# Mutating a minibinder against a STAS domain-containing protein

The binder covers a mostly helical surface of its target, a STAS domain-containing protein, where aromatic and aliphatic side chains lie beside polar and charged ones.

Target sequence: MPADYPPEIVKEGQVTVVALGPEYENLDEPRLDALTEVLLQVAETASPPVVVLDLSHTLFFGSAFIEVIFRMWNRLNHRDGGRFCICGLSEYCTEVLQVTHLDKLWETYANRDEAIKALNS

Starting minibinder, 87 residues: SNNMSMEELRKKVKEMFENGVPIEDLLELLRKYLEEEKDEEKIKKTFRMVISVARDHAEERGLFDEFMRKFKRIVEVFEAAVERVNQ

A model of the two together, with the target as the first chain:
Amino acid sequence: MPADYPPEIVKEGQVTVVALGPEYENLDEPRLDALTEVLLQVAETASPPVVVLDLSHTLFFGSAFIEVIFRMWNRLNHRDGGRFCICGLSEYCTEVLQVTHLDKLWETYANRDEAIKALNS
Amino acid sequence: SNNMSMEELRKKVKEMFENGVPIEDLLELLRKYLEEEKDEEKIKKTFRMVISVARDHAEERGLFDEFMRKFKRIVEVFEAAVERVNQ
Repeated sequence: MPADYPPEIVKEGQVTVVALGPEYENLDEPRLDALTEVLLQVAETASPPVVVLDLSHTLFFGSAFIEVIFRMWNRLNHRDGGRFCICGLSEYCTEVLQVTHLDKLWETYANRDEAIKALNS
Repeated sequence: SNNMSMEELRKKVKEMFENGVPIEDLLELLRKYLEEEKDEEKIKKTFRMVISVARDHAEERGLFDEFMRKFKRIVEVFEAAVERVNQ
């Protein structure tokens, strides 16, 4: 049930940062089930519902992880005051969001400090 | 048509998703709604509303792949509207 490599979850002021460790350099489908449970639980329970997903150690992800992000985003948007953004995208993952046009839906920042600053404003 | 309020559009879009209306009918509705609009911020607000309806529908039904296919088509309509206003 628990993820093999649970994300780091820290609170910075009003912002909850969920950071994937270097074990998630390549996100693929067999590893996603347990991680998904953790990420969706954060989206459902963070208080306030203001979340940064920090992918600074992730070089590659595909459509299965994009669906996880979509589900996190939707859960947060249903909560009063819900906010969501992503930080630390690699060049490859930035391009994936661009070609899928998801960069028009999800705010992204270079690092967690910039994301936290944006979400606290 | 062009006198439809944002709330009336939201209800119509939601109905179209719920009834499984072909995407081409939704895109035509959106094109007509936007064709005389000159306010870029209203175009973006309309985009966010349409995506919110599509997102909620997709999650309730487990239809993420369908959402992604429709999302690309919806983006094209709104990008065309933004480009028109900025030219």

The target's I66, F70, W73, L102 and L105 supply the hydrophobic surface, while E67, R71, N74, R75, N77, H78, H101 and K104 offer polar groups. The binder meets them with helices 3 and 4.

All structures and binding outcomes here are computed, not measured. Each trial mutates the reference, the best design so far, and is compared with it. Mutated positions always belong to the binder.

## Trial 1: P to D at position 22

P22 lies in a loop and has no steady contact with the target. If aspartate is introduced here, binding is predicted to improve greatly, and this variant becomes the reference.

D22 makes no steady contact either, but binder R48 now packs against target W73, and binder S52 hydrogen bonds to target N74 and N77. The effect appears indirect, perhaps because the loop lets the helices settle differently.

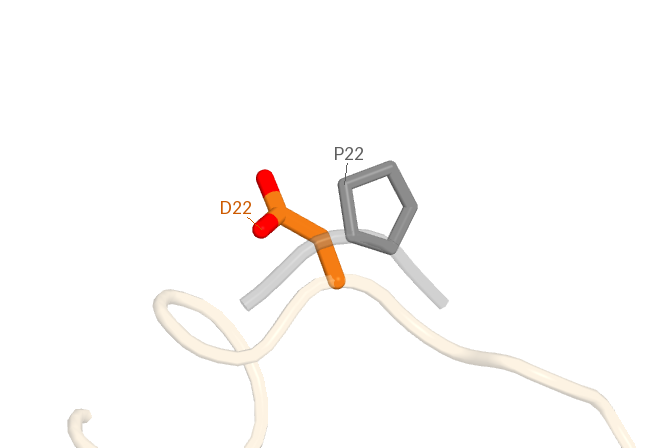
P to D at position 22, with the old side chain gray and the new one orange; target residues, blue in these close-ups, are too distant to appear. In every panel, a dashed line is a polar contact in that particular model; a bond that most other predictions lack is treated as absent in the text.

## Trial 2: F to M at position 67

F67, in helix 4, rests against target F70. In silico, methionine should lower affinity sharply, so F67 stays.

The variant has no reliable bound pose. Methionine is hydrophobic, but its flexible chain probably cannot reproduce the fit between two rings.

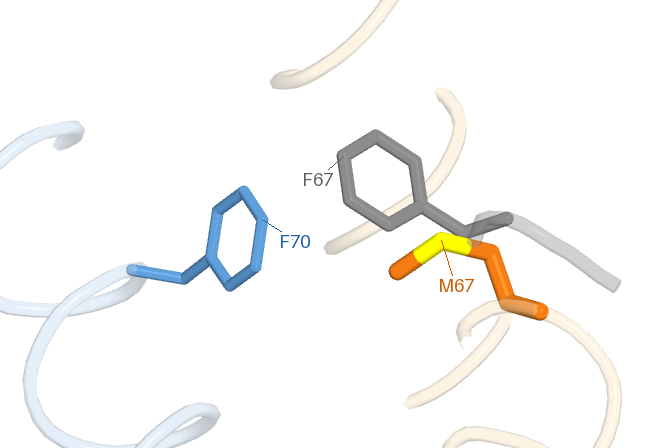
F to M at position 67, beside target F70.

## Trial 3: E to L at position 59

E59, in helix 3, lies against target R71 and forms salt bridges with R71 and R75. The predicted effect of leucine is strongly unfavorable, and the reference stands.

No convincing complex emerges. The likely cost is leaving two target arginines without their negatively charged partner.

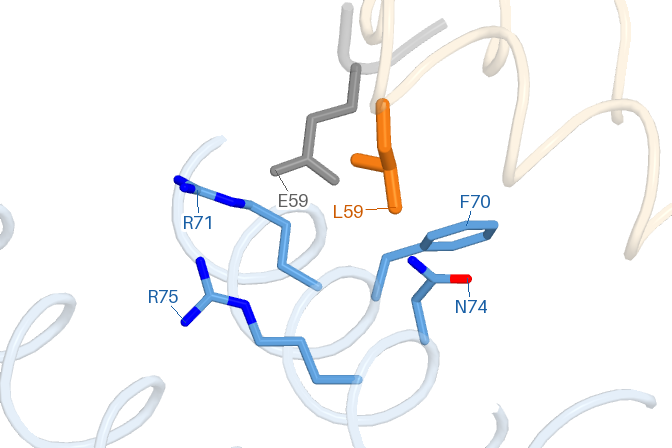
E to L at position 59, with target F70, R71, N74 and R75.

## Trial 4: F to A at position 71 and V to L at position 75

In helix 4, F71 touches target H101, L102 and L105, while V75 touches H101 and K104. With both mutations, binding is expected to weaken greatly, and neither is kept.

The binder cannot be placed with confidence. Alanine may leave a cavity and leucine may crowd its neighbors, but this trial cannot separate the two effects.

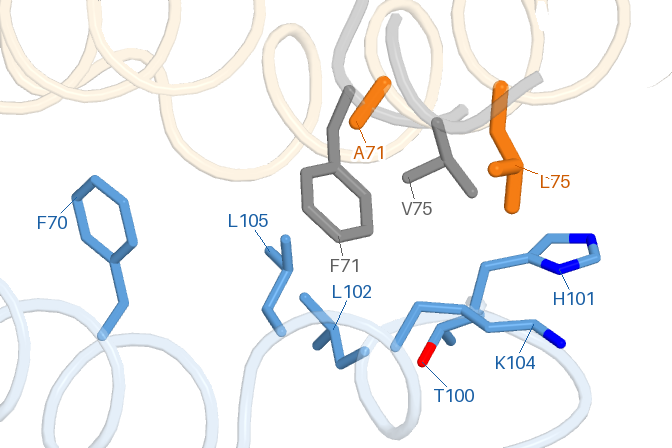
F to A at position 71 and V to L at position 75, with target F70, T100, H101, L102, K104 and L105.

## Trial 5: F to L at position 47 and I to F at position 51

Both residues sit in helix 3 against target L105, and I51 also reaches W73. In silico, the pair should reduce affinity substantially, so the reference is unchanged.

The bound arrangement is uncertain. Moving the ring one helical turn preserves hydrophobicity, which suggests that shape matters here, although either mutation could be responsible.

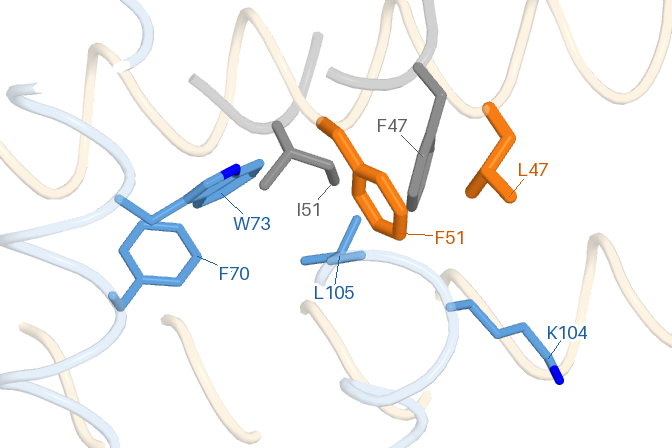
F to L at position 47 and I to F at position 51, with target F70, W73, K104 and L105.

## Trial 6: K to Y at position 72

K72, in helix 4, leans on target H101. The computed effect of tyrosine on binding is very unfavorable, and it is discarded.

Y72 still touches H101, so the contacts do not explain the result. Loss of the positive charge is one possibility.

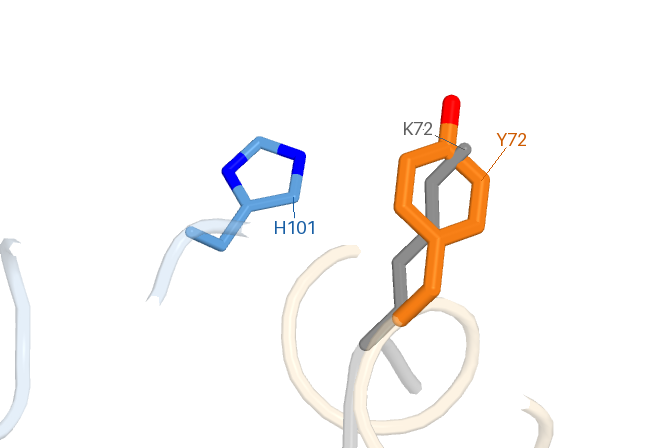
K to Y at position 72, beside target H101.

## Trial 7: S to N at position 52

S52, in helix 3, touches target W73 and hydrogen bonds to N74, N77 and H78. If asparagine takes its place, predicted binding weakens greatly, so serine remains.

No dependable pose is found. Asparagine can also form hydrogen bonds, but it may be too large for the space that serine's hydroxyl occupies.

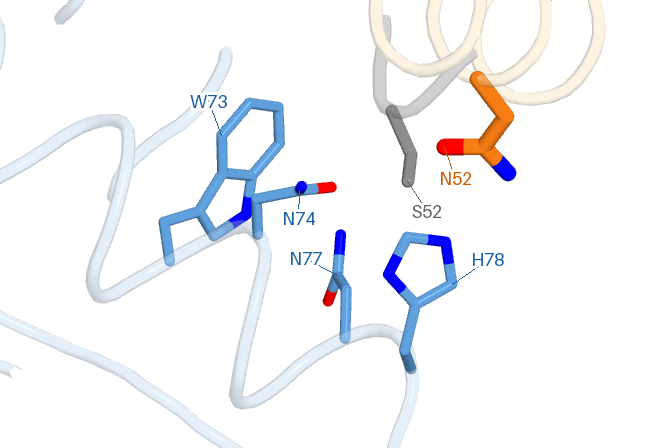
S to N at position 52, with target W73, N74, N77 and H78.

## Trial 8: R to W at position 48

R48, in helix 3, packs against target W73. In silico, tryptophan should lower affinity steeply, and the reference holds.

The variant lacks a well-defined pose. Arginine can lay its flexible chain and positive charge over an aromatic ring, an arrangement that a rigid, neutral indole may be unable to copy.

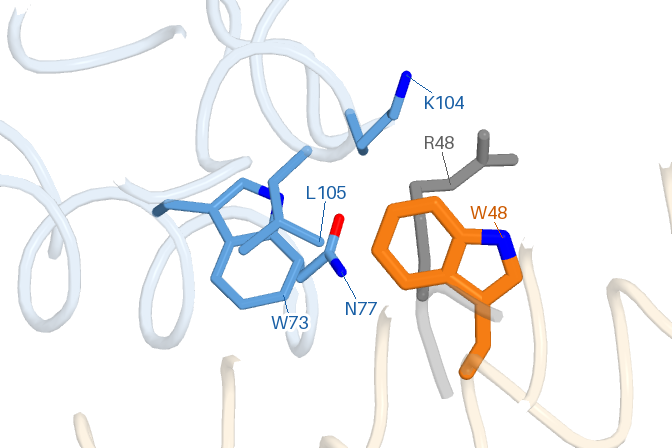
R to W at position 48, with target W73, N77, K104 and L105.

## Trial 9: R to E at position 48 and D to Q at position 56

R48 meets target W73, while D56, farther along helix 3, hydrogen bonds to target N74 and H78. The modelled effect of the pair is strongly unfavorable, and both are dropped.

No trustworthy complex results. Charge reversal beside W73 could be harmful, as could a longer, neutral side chain at position 56; their shares are unknown.

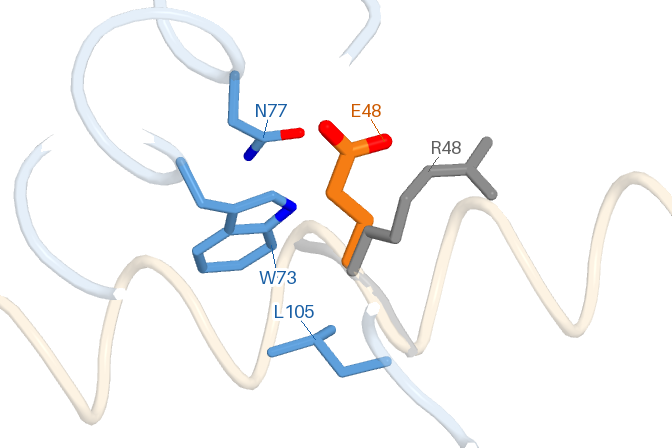
R to E at position 48, overlaid on the reference pose, with target W73, N77 and L105.

## Trial 10: R to N at position 48

Here R48, the partner of target W73, changes alone. If asparagine is introduced, binding is predicted to be much weaker, so arginine stays.

N48 has no steady target contact, and binder S52 loses its hydrogen bonds to target N74 and N77. Binder R55 trades its salt bridge with target E67 for packing against W73 and N77 and a hydrogen bond to N74. Arginine at position 48, with both reach and positive charge, may help align this whole helix.

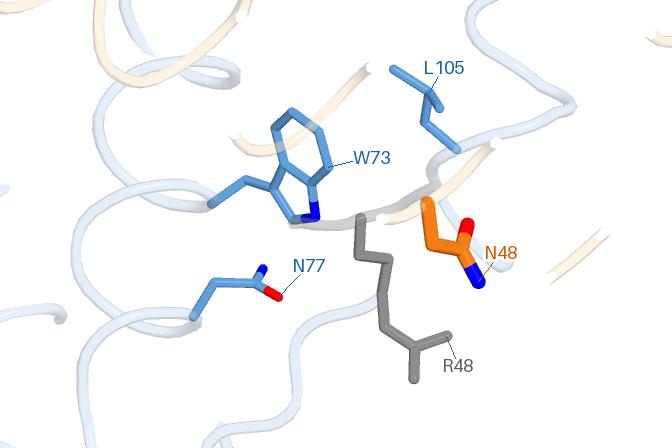
R to N at position 48, with target W73, N77 and L105.

## Trial 11: F to V at position 67

F67 presents its ring to target F70. In silico, valine should cut affinity greatly, and it is not adopted.

The binder's placement is unresolved. Valine is short and a poor helix former, but the similar outcome with methionine points to the missing ring as a shared cause.

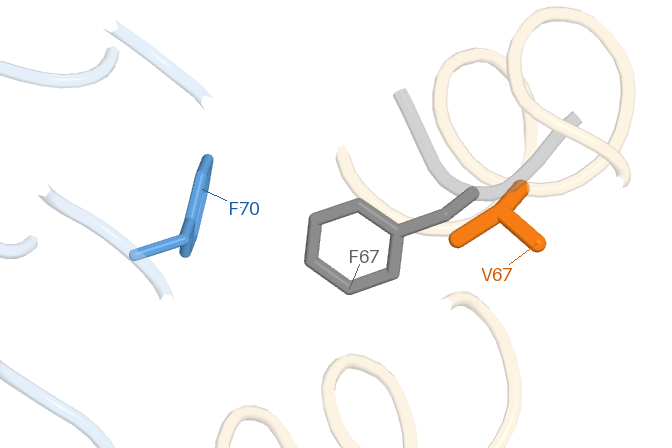
F to V at position 67, overlaid on the reference pose, beside target F70.

## Trial 12: D to L at position 56

D56 hydrogen bonds to target N74 and H78. The predicted effect of leucine is highly unfavorable, leaving the reference as it is.

L56 only grazes N74. Its side chain cannot form hydrogen bonds, which probably makes it a poor match for this polar patch.

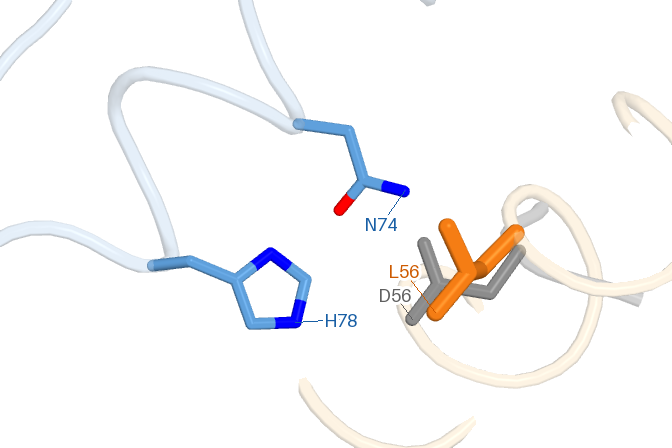
D to L at position 56, with target N74 and H78.

## Trial 13: F to K at position 64

F64, in helix 4, covers target I66, E67 and F70. If lysine replaces it, binding is expected to weaken severely, so F64 is retained.

No reliable pose emerges. Lysine could in principle pair with E67, but that apparently does not repay the loss of packing against I66 and F70.

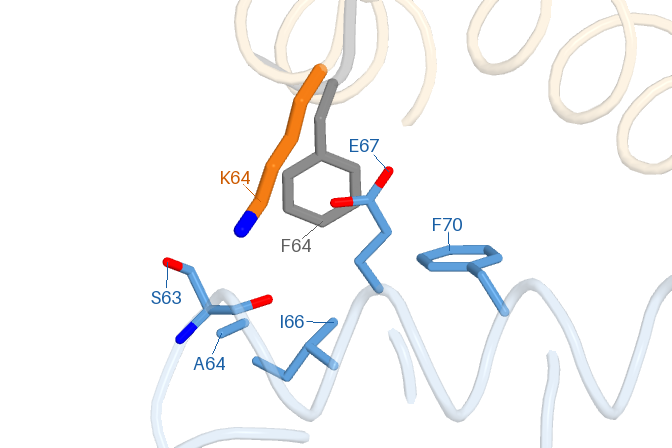
F to K at position 64, overlaid on the reference pose, with target S63, A64, I66, E67 and F70.

## Trial 14: F to V at position 71

F71 spans target H101, L102 and L105. In silico, valine should lower affinity considerably, and the reference stands.

The complex is again uncertain. This single mutation suggests that the site needs a large side chain, consistent with the earlier alanine variant.

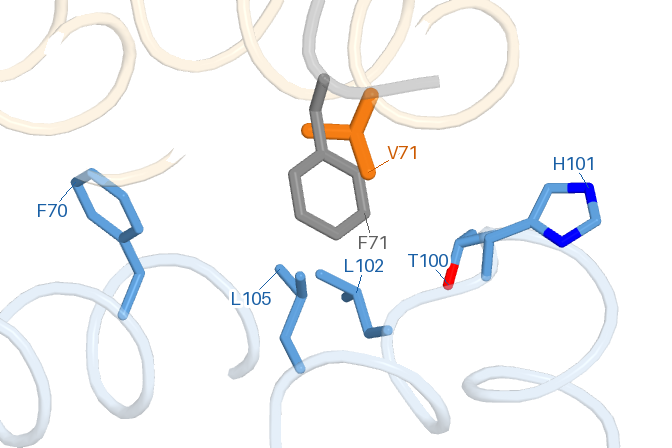
F to V at position 71, with target F70, T100, H101, L102 and L105.

## Trial 15: E to K at position 60 and K to R at position 72

E60, in helix 3, has no steady target contact, while K72 touches target H101. The predicted effect of the pair is favorable, and both join D22 in the reference.

Neither K60 nor R72 contacts the target steadily, so the contacts do not explain the gain, and neither mutation can be credited alone. Unlike tyrosine, arginine preserves the charge at position 72.

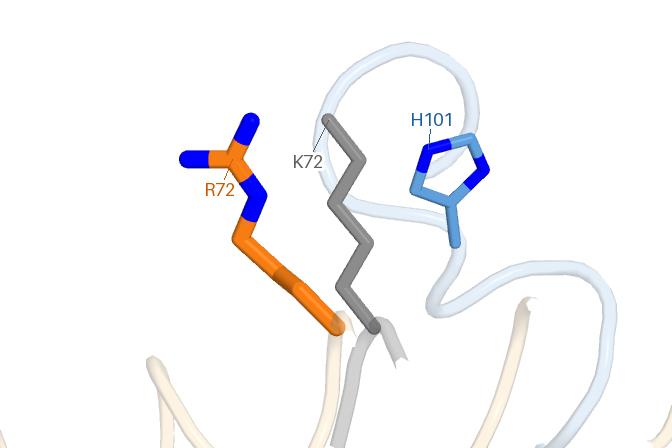
K to R at position 72, beside target H101.

## Trial 16: R to F at position 55

R55, in helix 3, forms a salt bridge with target E67 and lies against F70 and N74. If phenylalanine is introduced, binding is predicted to improve greatly, and the variant becomes the reference.

F55 gives up the salt bridge and packs against target F70, R71 and N74. Its ring probably extends the aromatic cluster around F70, and removing a positive charge near R71 may also help.

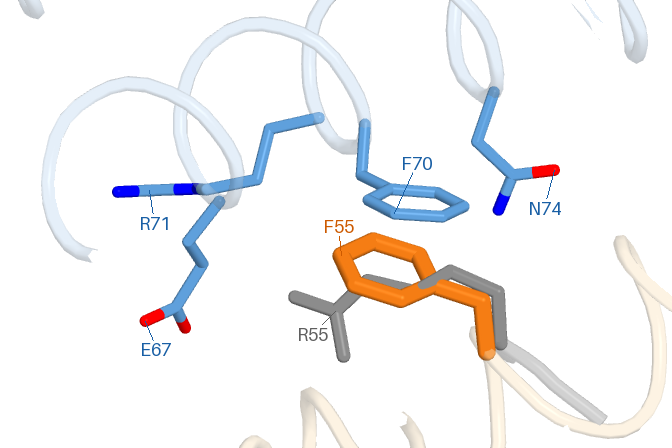
R to F at position 55, with target E67, F70, R71 and N74.

## The design with D22, F55, K60 and R72

The best design combines P to D at position 22, R to F at position 55, E to K at position 60 and K to R at position 72. It is predicted to bind far better than the starting design, and its interface is modelled with confidence.

Final sequence: SNNMSMEELRKKVKEMFENGVDIEDLLELLRKYLEEEKDEEKIKKTFRMVISVAFDHAEKRGLFDEFMRKFRRIVEVFEAAVERVNQ

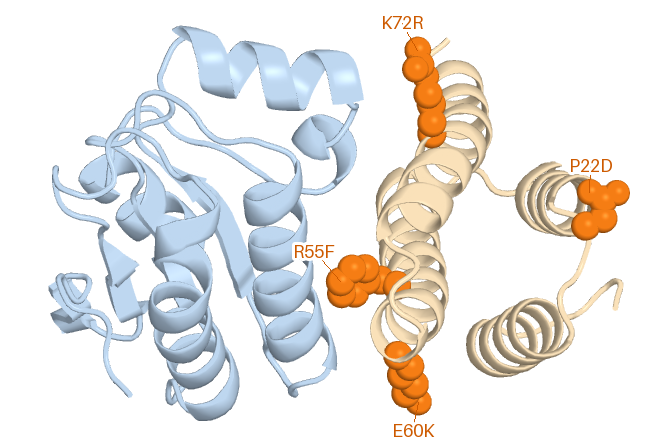
The whole final complex, with the target pale blue, the binder pale orange and the side chains that differ from the start as orange spheres.

## What this target wants from a binder

The predictions favor phenylalanines at binder positions 55, 64, 67 and 71, all gathered around target F70, with F71 also reaching H101, L102 and L105. Binder F47, I51 and V75 extend the hydrophobic packing, though they are tested only in paired mutations.

Beside this cluster, the predictions favor arginine at position 48 against target W73, a small serine at 52 for N74 and N77, aspartate at 56 for N74 and H78, and glutamate at 59 for R71 and R75. Aspartate at 22 and the K60 and R72 pair are favored without steady contact.

They disfavor removing rings from the cluster, enlarging S52, replacing R48, placing tyrosine at 72, and putting leucine where an acidic side chain meets the target's polar groups.